The target is a bacterial nucleoside 2-deoxyribosyltransferase, an enzyme that moves deoxyribose between nucleobases.

Target sequence: MKRIYLASPLGFATSTMAFMGDLVAALEPIVAVENPWDKTEFSEAILACSTIDSYAERIAKLEAINFEIGRSNTEMIDRSDAVFAVLDGVDVDSGTAAEIGYAFGTGKKVYGIRTDFRLAGDNLGSTVNLQIEYFIHASGGRIVSTVDDLVECGRELSSSLA

The starting binder is a 73-residue helical minibinder: NRRRREFDEAEADLREALRYLAEYYDVDVDLDDIEYTVERLLRIAAESGDVFGAFILLELFSEFEAAERELEQ

Predicted structure:
């Protein structure tokens, strides 16, 4: 089974969490999903910080956890066959954009999904930031607008010999 | 009055997150006991691997605690 890294924004809105759940459920029958937001190791480490009374000490511990999350995300991308990136929002999330760039630079195919009707491109002729569009298409991927179309990207990936 | 306003805002933000996560995890909670509800939901987030939920809960609770301490001094 092919493996994908799910590059998604840190969402605070309720619609973002529900959408992410639906997306993972739709993809899991077809591809193995590396979801950086579903990691017991890190969620339990964050819980442990709640017992630290000193605010400065708590923040220092969270900083260390953030570094380990970054390392873990990098390792997940490295072992994945492709990156599937959620591009919704007024702008593409900076963490997602960084992960797309890393994936392109290390030879990973990148697919994007944008269900947001609003244009997020900085320039005429682009729907999202032009560099992100370039990386996705140059990697051999594409941007789709529905979960069903992203699932089809997953089927195409699963049928690939590479 | 600034300290009171900051406390009210931190409490409101925290309550909104608690309400949302309780619904998301499908659990009944007592929003009148904020500290107990935070502890309970944070444990649920931790055990289920919900990194986002754990971060949001800890961030908002930390801000609430800080605002509460300032108001009581």
């Amino acid at each position: 089974m092919k493996r994908i890294y799910l590059a998604s924004p840190l969402g605070f809105a309720t619609s973002t969490m529900a959408f992410m759940g639906d997306l993972v459920a739709a993809l899991e029958p077809i591809v193995a999903v590396e979801n950086p937001w579903d990691k017991t190791e890190f969620s339990e480490a964050i819980l442990a910080c709640s017992t630290i009374d000193s605010y400065a000490e708590r923040i220092a511990k969270l900083e260390a956890i953030n570094f380990e999350i970054g390392r873990s995300n990098t390792e997940m991308i490295d072992r994945s066959d492709a990156v599937f990136a959620v591009l919704d929002g007024v702008d593409v999330d900076s963490g997602t954009a960084a992960e797309i760039g890393y994936a392109f630079g290390t030879g990973k195919k990148v697919y994007g999904i944008r269900t947001d009707f609003r244009l997020a491109g900085d320039n005429l002729g682009s729907t999202v930031n032009l560099q992100i569009e370039y990386f996705i298409h140059a990697s051999g991927g594409r941007i789709v607008s529905t979960v069903d179309d992203l699932v089809e990207c997953g089927r195409e990936l699963s049928s690939s010999l590479a | 009055n600034r300290r009171r306003r900051e406390f009210d805002e931190a409490e409101a933000d925290l309550r909104e997150a608690l309400r949302y996560l309780a619904e998301y995890y499908d659990v009944d909670v007592d929003l009148d006991d904020i500290e107990y509800t935070v502890e309970r939901l944070l444990r649920i987030a931790a055990e289920s691997g919900d990194v986002f939920g754990a971060f949001i809960l800890l961030e908002l609770f930390s801000e609430f605690e800080a605002a509460e301490r300032e108001l009581e001094q």

The site on the target runs from L10 to A18 and from P36 to I69, combining exposed loop backbone with a largely hydrophobic helical surface. All structures and binding effects described here come from computation, not experiment. Each step alters the current lead, initially the starting binder, and is compared with it. Substitutions always refer to the binder.

Step 1 is G49L/F52L. Binder G49, in a loop, shares a backbone hydrogen bond with target K39, while F52 in helix 3 lies against target L10, G11, F12 and M17. These substitutions are predicted to weaken binding greatly. No reliable pose emerges. The loop may need glycine's flexibility, or leucine may be a poor stand-in for the ring; the pair cannot be separated.

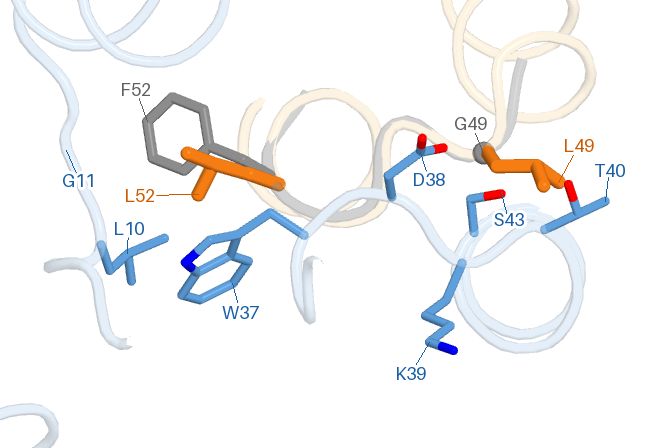
G49L/F52L laid onto the earlier pose near target L10, G11, W37 and K39, with old side chains gray, new ones orange and target residues blue. Only one of the repeated predictions is pictured each time, with dashes for its possible hydrogen bonds; only those that persist from model to model count as bonds in the text.

Step 2 is L42F/S48K. In helix 2, L42 rests on target L47, and S48 only grazes target D38 and T40. The predicted effect is strongly unfavorable. F42 reaches target S50 as well as L47, K48 stays peripheral, and binder L58 loses contact with target R58. The larger ring may disturb nearby packing, though the contacts do not clearly explain so large a drop.

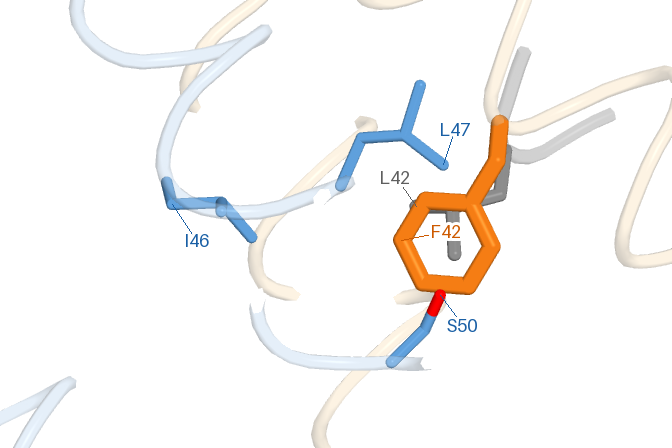
L42F beside target I46, L47 and S50.

Step 3 is F52Y/A66M. F52 covers the target's L10–F12 loop and M17, whereas A66 has no stable partner. The model suggests that the pair leaves affinity higher than before, and it becomes the current lead. Y52 contacts target G11 and M17 and hydrogen-bonds to the backbone of A13, while M66 reaches target Y55. Either could help: tyrosine adds a polar group while keeping the ring, and methionine extends the nonpolar contact.

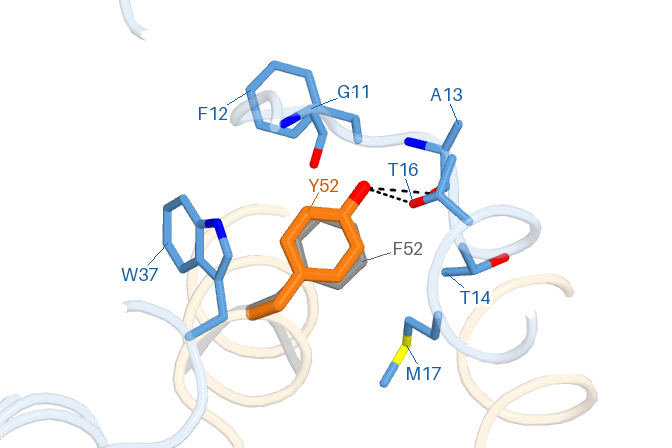
F52Y among target G11, F12, A13 and M17.

Step 4 is Y25E/F55I. Binder Y25 makes no lasting target contact, but F55 sits against target W37, I46 and I69. This form is predicted to perform much worse than the current lead. E25 also stays out of contact, I55 touches target I46 and L62, and the pose shifts, taking binder Y20 off target T14 and S15. A branched side chain may fit this spot awkwardly, or losing Y25 may unsettle the binder's own fold.

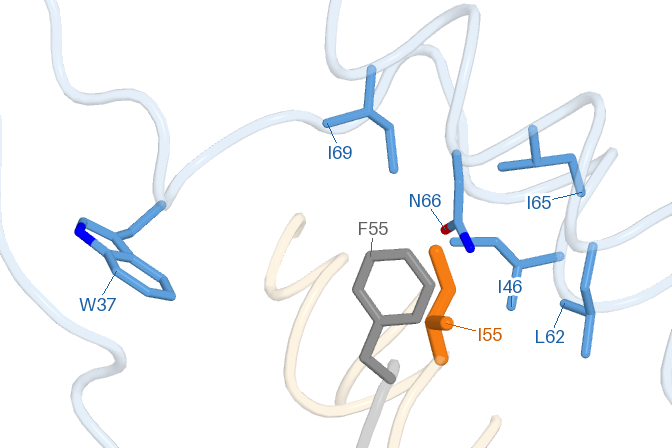
F55I near target W37, I46, L62 and I69.

Step 5 is R43V/E65D. Binder R43 just brushes target L47, and E65 forms a salt bridge with target R58. In the calculation, the pair appears to compromise binding. V43 settles against L47, but D65 has no stable contact. Aspartate keeps the charge with one carbon less, so it probably falls short of the arginine.

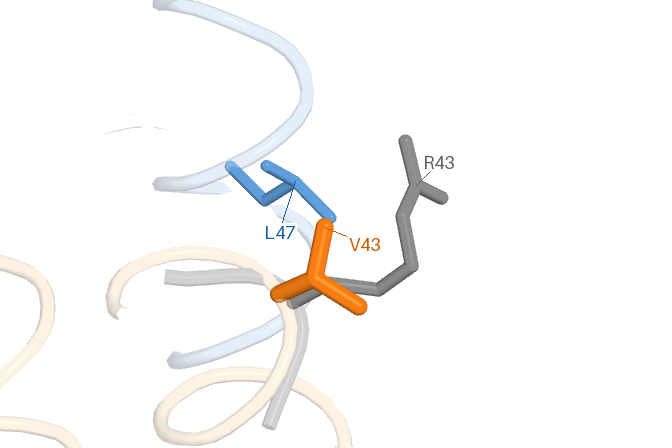
R43V next to target L47.

Step 6 is L42S/A46R. Both original residues lie against target L47, and A46 also touches target E44 and hydrogen-bonds through its backbone to S43. The prediction is a far worse binder, with no dependable pose. Serine gives up a hydrophobic contact, and arginine brings bulk where the two chains approach closely; either could be responsible.

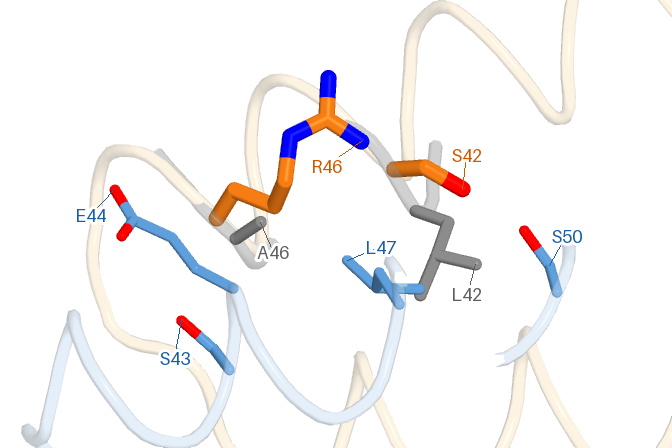
L42S/A46R by target S43, E44, L47 and S50.

Step 7 is L58I alone. Binder L58 occupies a patch formed by target I46, C49, S50, R58 and L62. This substitution is predicted to strengthen binding and is carried forward. I58 keeps those neighbors except C49, binder R69 gains a hydrogen bond to the backbone of target D53, and binder Y20 leaves target S15. Since size and hydrophobicity are essentially unchanged, the benefit probably comes from a subtle reseating of helix 3.

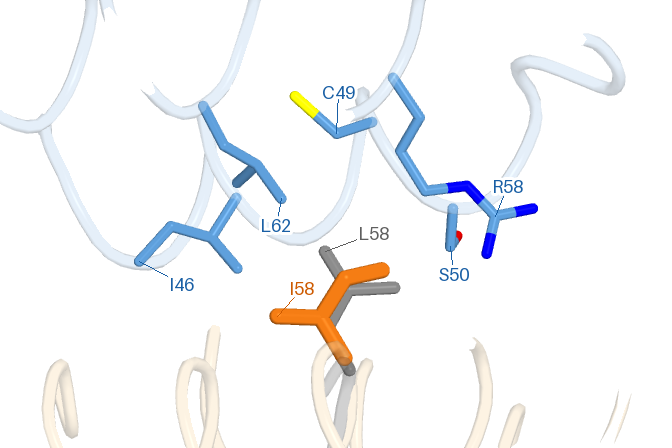
L58I among target I46, C49, S50, R58 and L62.

Step 8 is F55Q/I58M. In the current lead, F55 contacts target L10, W37, I46 and I69, and I58 contacts target I46, S50, R58 and L62. The computed effect is favorable, so both substitutions join the lead. Q55 only skims its surroundings, while M58 regains target C49 and gives up R58. In helix 1, E16 and A17 now meet target F12, and Y20 trades its hydrogen bond to the target's T14 backbone for one to G11. Two flexible, unbranched side chains may let the binder settle more snugly, though neither can be credited alone.

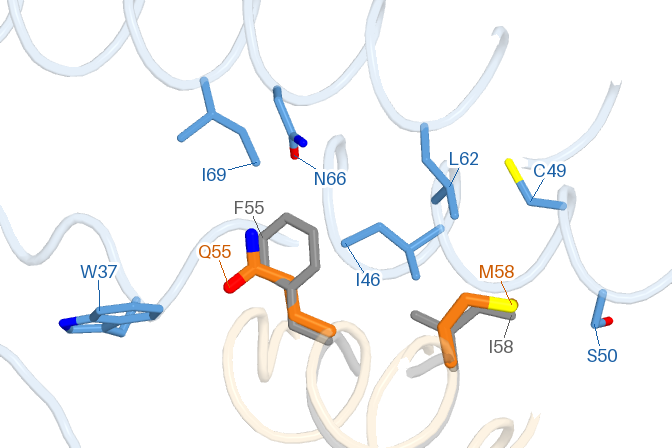
F55Q/I58M near target W37, I46, C49, L62 and I69.

Step 9 is Y52M. Binder Y52 now nestles among target L10, F12, M17 and W37. The model suggests that affinity ends up far lower than before. M52 retains only M17 and W37, binder E16 leaves target F12, and binder Y20 loses both backbone hydrogen bonds, to target G11 and M17. Hydrophobicity alone seems insufficient here; the broad ring probably fills the space and helps position helix 1.

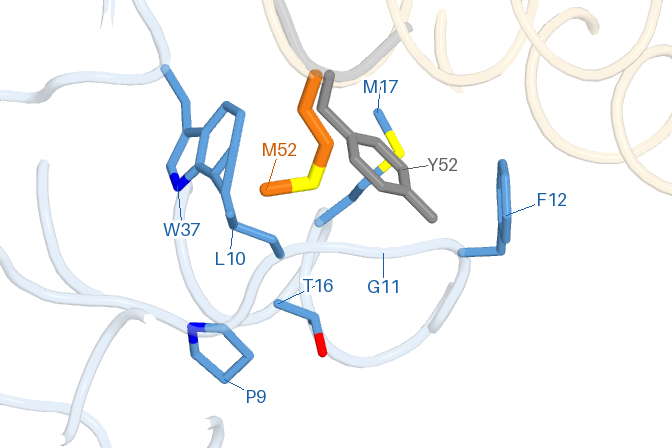
Y52M among target L10, F12, M17 and W37.

Step 10 is G49E, at the glycine whose backbone pairs with target K39. This form is expected to perform far worse than the current lead, and the model cannot place it with confidence. With no second substitution involved, the loss belongs to this position. Together with step 1, it suggests that the loop needs a backbone shape or close approach that only glycine readily allows.

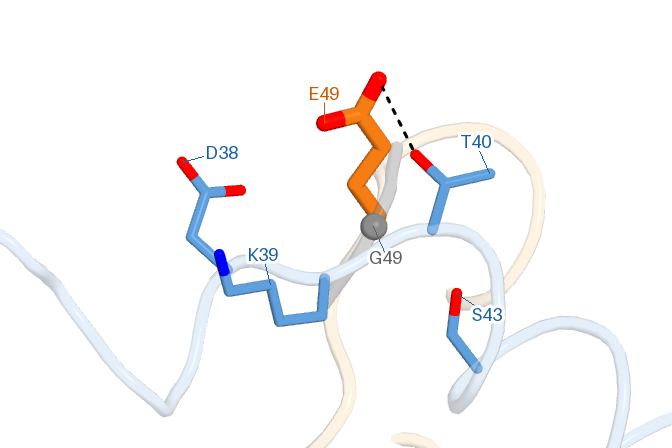
G49E beside target D38, K39, T40 and S43.

Step 11 is L21R/M66I. Binder L21 leans on target M17, and M66 on target Y55. As modelled, the pair appears to compromise binding severely. I66 still reaches Y55, but R21 scarcely meets M17, and helix 1 loses the E16 and A17 contacts with target F12 and the Y20 bond to G11. A charge in this nonpolar cluster is the likelier cause, although I66 may contribute.

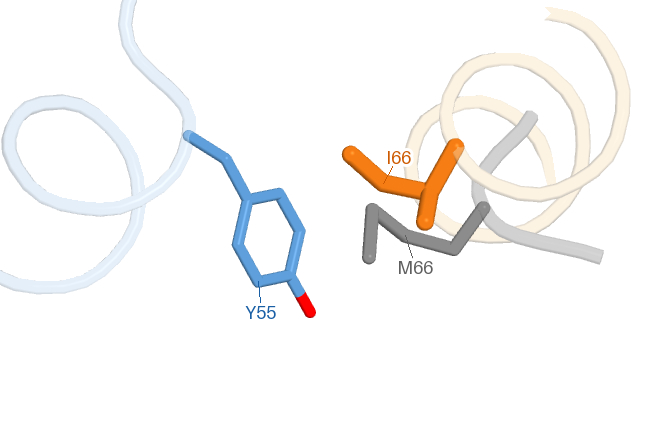
M66I next to target Y55.

Step 12 is A17M/A46S. Binder A17 touches target F12, while A46 contacts target E44 and L47 and makes its backbone bond to S43. The predicted result is a much worse binder. The new methionine finds no stable partner, and S46 keeps the bond and L47 but loses E44. Binder Y20 swings back to target T14. Both alanines may sit where there is little room for anything larger.

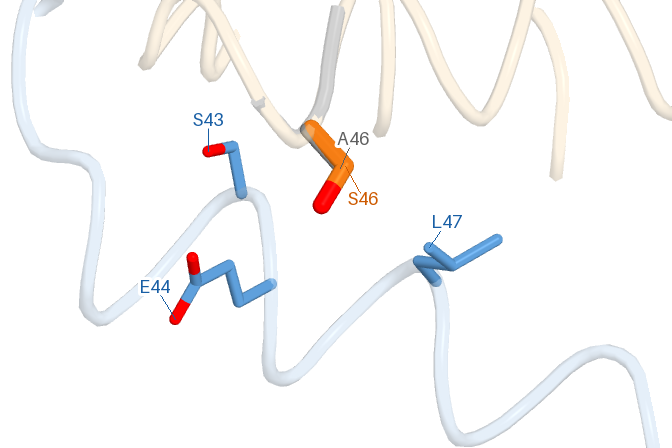
A46S by target S43, E44 and L47.

Step 13 is A17Y/M58L. Binder A17 lies against target F12, and M58 against target I46, C49, S50 and L62. These substitutions are predicted to weaken binding sharply. Y17 makes no lasting contact and binder Y20 loses both backbone bonds, whereas L58 keeps all of methionine's neighbors and adds target R58. This again hints that binder position 17 should stay small, though the return to leucine may also cost something.

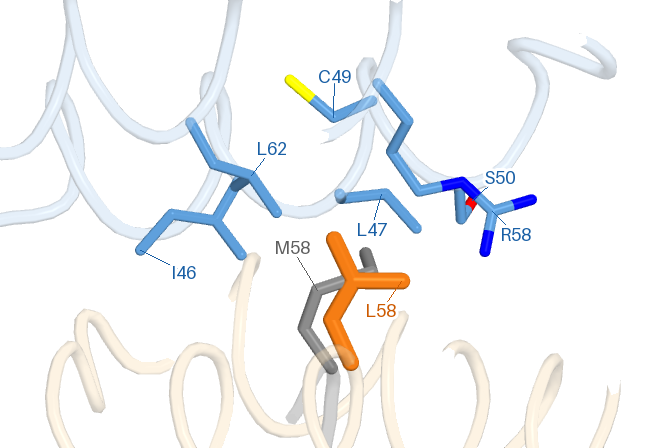
M58L among target I46, C49, S50, R58 and L62.

Step 14 is E16Q/Y20F. Both original residues touch target F12, and Y20 also contacts target M17 and hydrogen-bonds to the G11 and M17 backbones. The computed effect is unfavorable. Q16 drops out of contact and F20 keeps only F12. Binder Y52 picks up backbone bonds to target G11 and F12, apparently without making up the loss. The missing hydroxyl at position 20 is a plausible cause, but it is not tested alone.

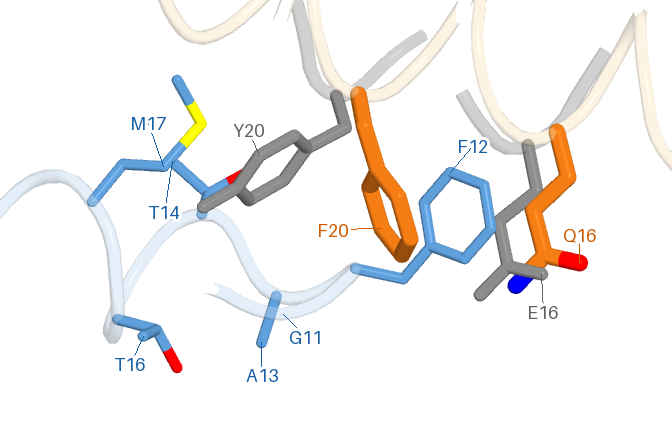
E16Q/Y20F near target G11, F12, T14 and M17.

Step 15 is Y52N, replacing the ring between target L10, F12, M17 and W37. The model suggests that this leaves affinity lower than before. N52 touches L10 and W37 and hydrogen-bonds to the target's G11 backbone, and binder Q55 gains a bond to target N66, but binder Y20 again loses its backbone bonds. The new polar contacts may explain why the predicted penalty is milder than for methionine, though neither residue replaces the ring's coverage.

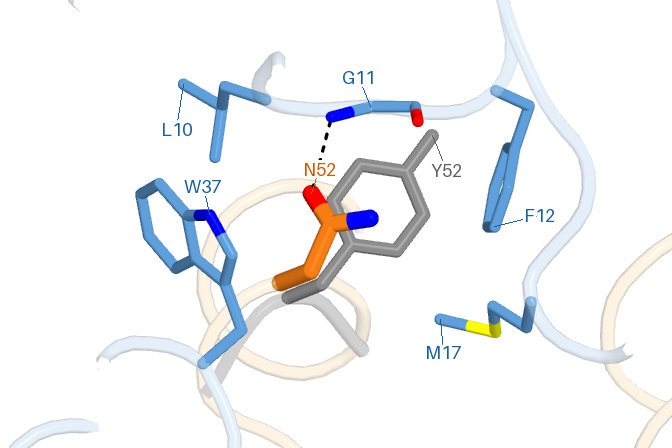
Y52N among target L10, G11, F12, M17 and W37.

Step 16 is D50S/A54G. The binder's loop residue D50 lightly touches target M17, W37 and S43, and A54 sits against target S43 and I46. This form is predicted to perform much worse than the current lead. S50 remains marginal, G54 hardly reaches I46, and binder Y20 loses its backbone bonds. Glycine removes a packing methyl and tends to destabilize helices, and the aspartate may have helped cap the start of helix 3.

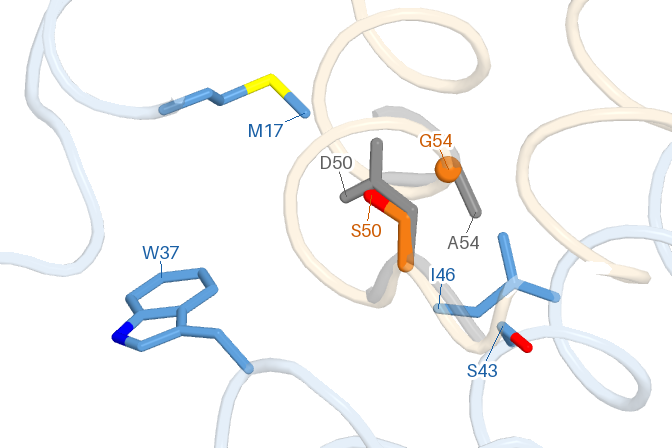
D50S/A54G near target M17, W37, S43 and I46.

Step 17 is A46Y/M58F. Binder A46 lies close to target S43, E44 and L47, and M58 fills the patch of target I46, C49, S50 and L62. In the calculation, the pair appears to compromise binding heavily, and no trustworthy pose results. One or both rings probably exceed the available space. All three replacements of A46 fare badly, though each comes with a second substitution.

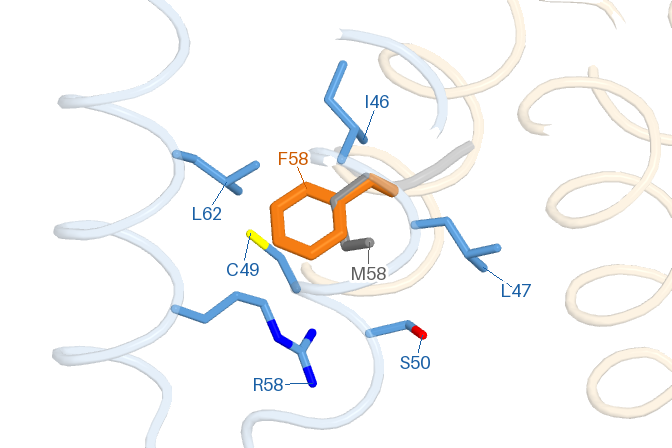
M58F laid onto the earlier pose near target I46, C49, S50 and L62.

The best design overall is the lead from step 8, which carries F52Y/F55Q/L58M/A66M relative to the start. It is predicted to bind far better than the starting binder, with a confidently modelled interface.

Final sequence: NRRRREFDEAEADLREALRYLAEYYDVDVDLDDIEYTVERLLRIAAESGDVYGAQILMELFSEFEMAERELEQ

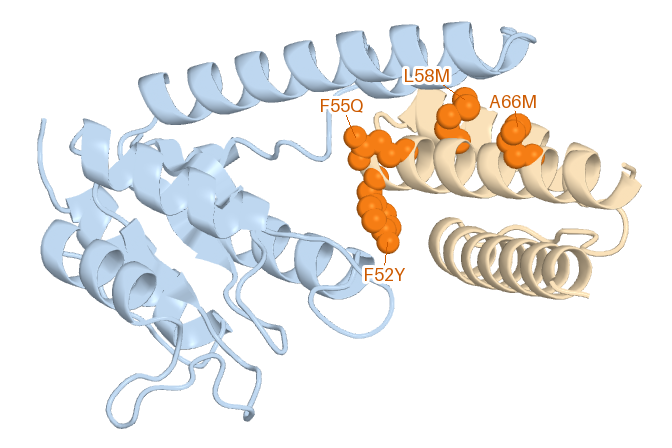
The whole final complex, with the target pale blue, the binder pale orange and side chains that differ from the start as orange spheres.

Against this target, the predictions favor an aromatic residue at binder position 52, tyrosine in the best design, to cover target L10, F12, M17 and W37. Helix 1 supports this region with a small residue at 17, a tyrosine at 20 that can bond to target backbone, and hydrophobic L21 and Y24 on target M17. The binder loop should keep G49, which with V51 pairs with the backbone of target K39 and W37.

Along the target's S43–S50 stretch, the predictions favor alanine at binder positions 46 and 54, leucine at 42, and a medium-sized aliphatic side chain at 58. Methionine there does best in combination with Q55, so position 55 need not be aromatic. Farther along, binder E65 has the length to reach target R58, and M66 covers target Y55.

The clearest things to avoid, each tested alone, are glutamate in place of G49 and methionine or asparagine in place of Y52. Paired substitutions also argue, less directly, against enlarging A17 or A46, putting a charge at 21, trimming A54 to glycine and shortening E65.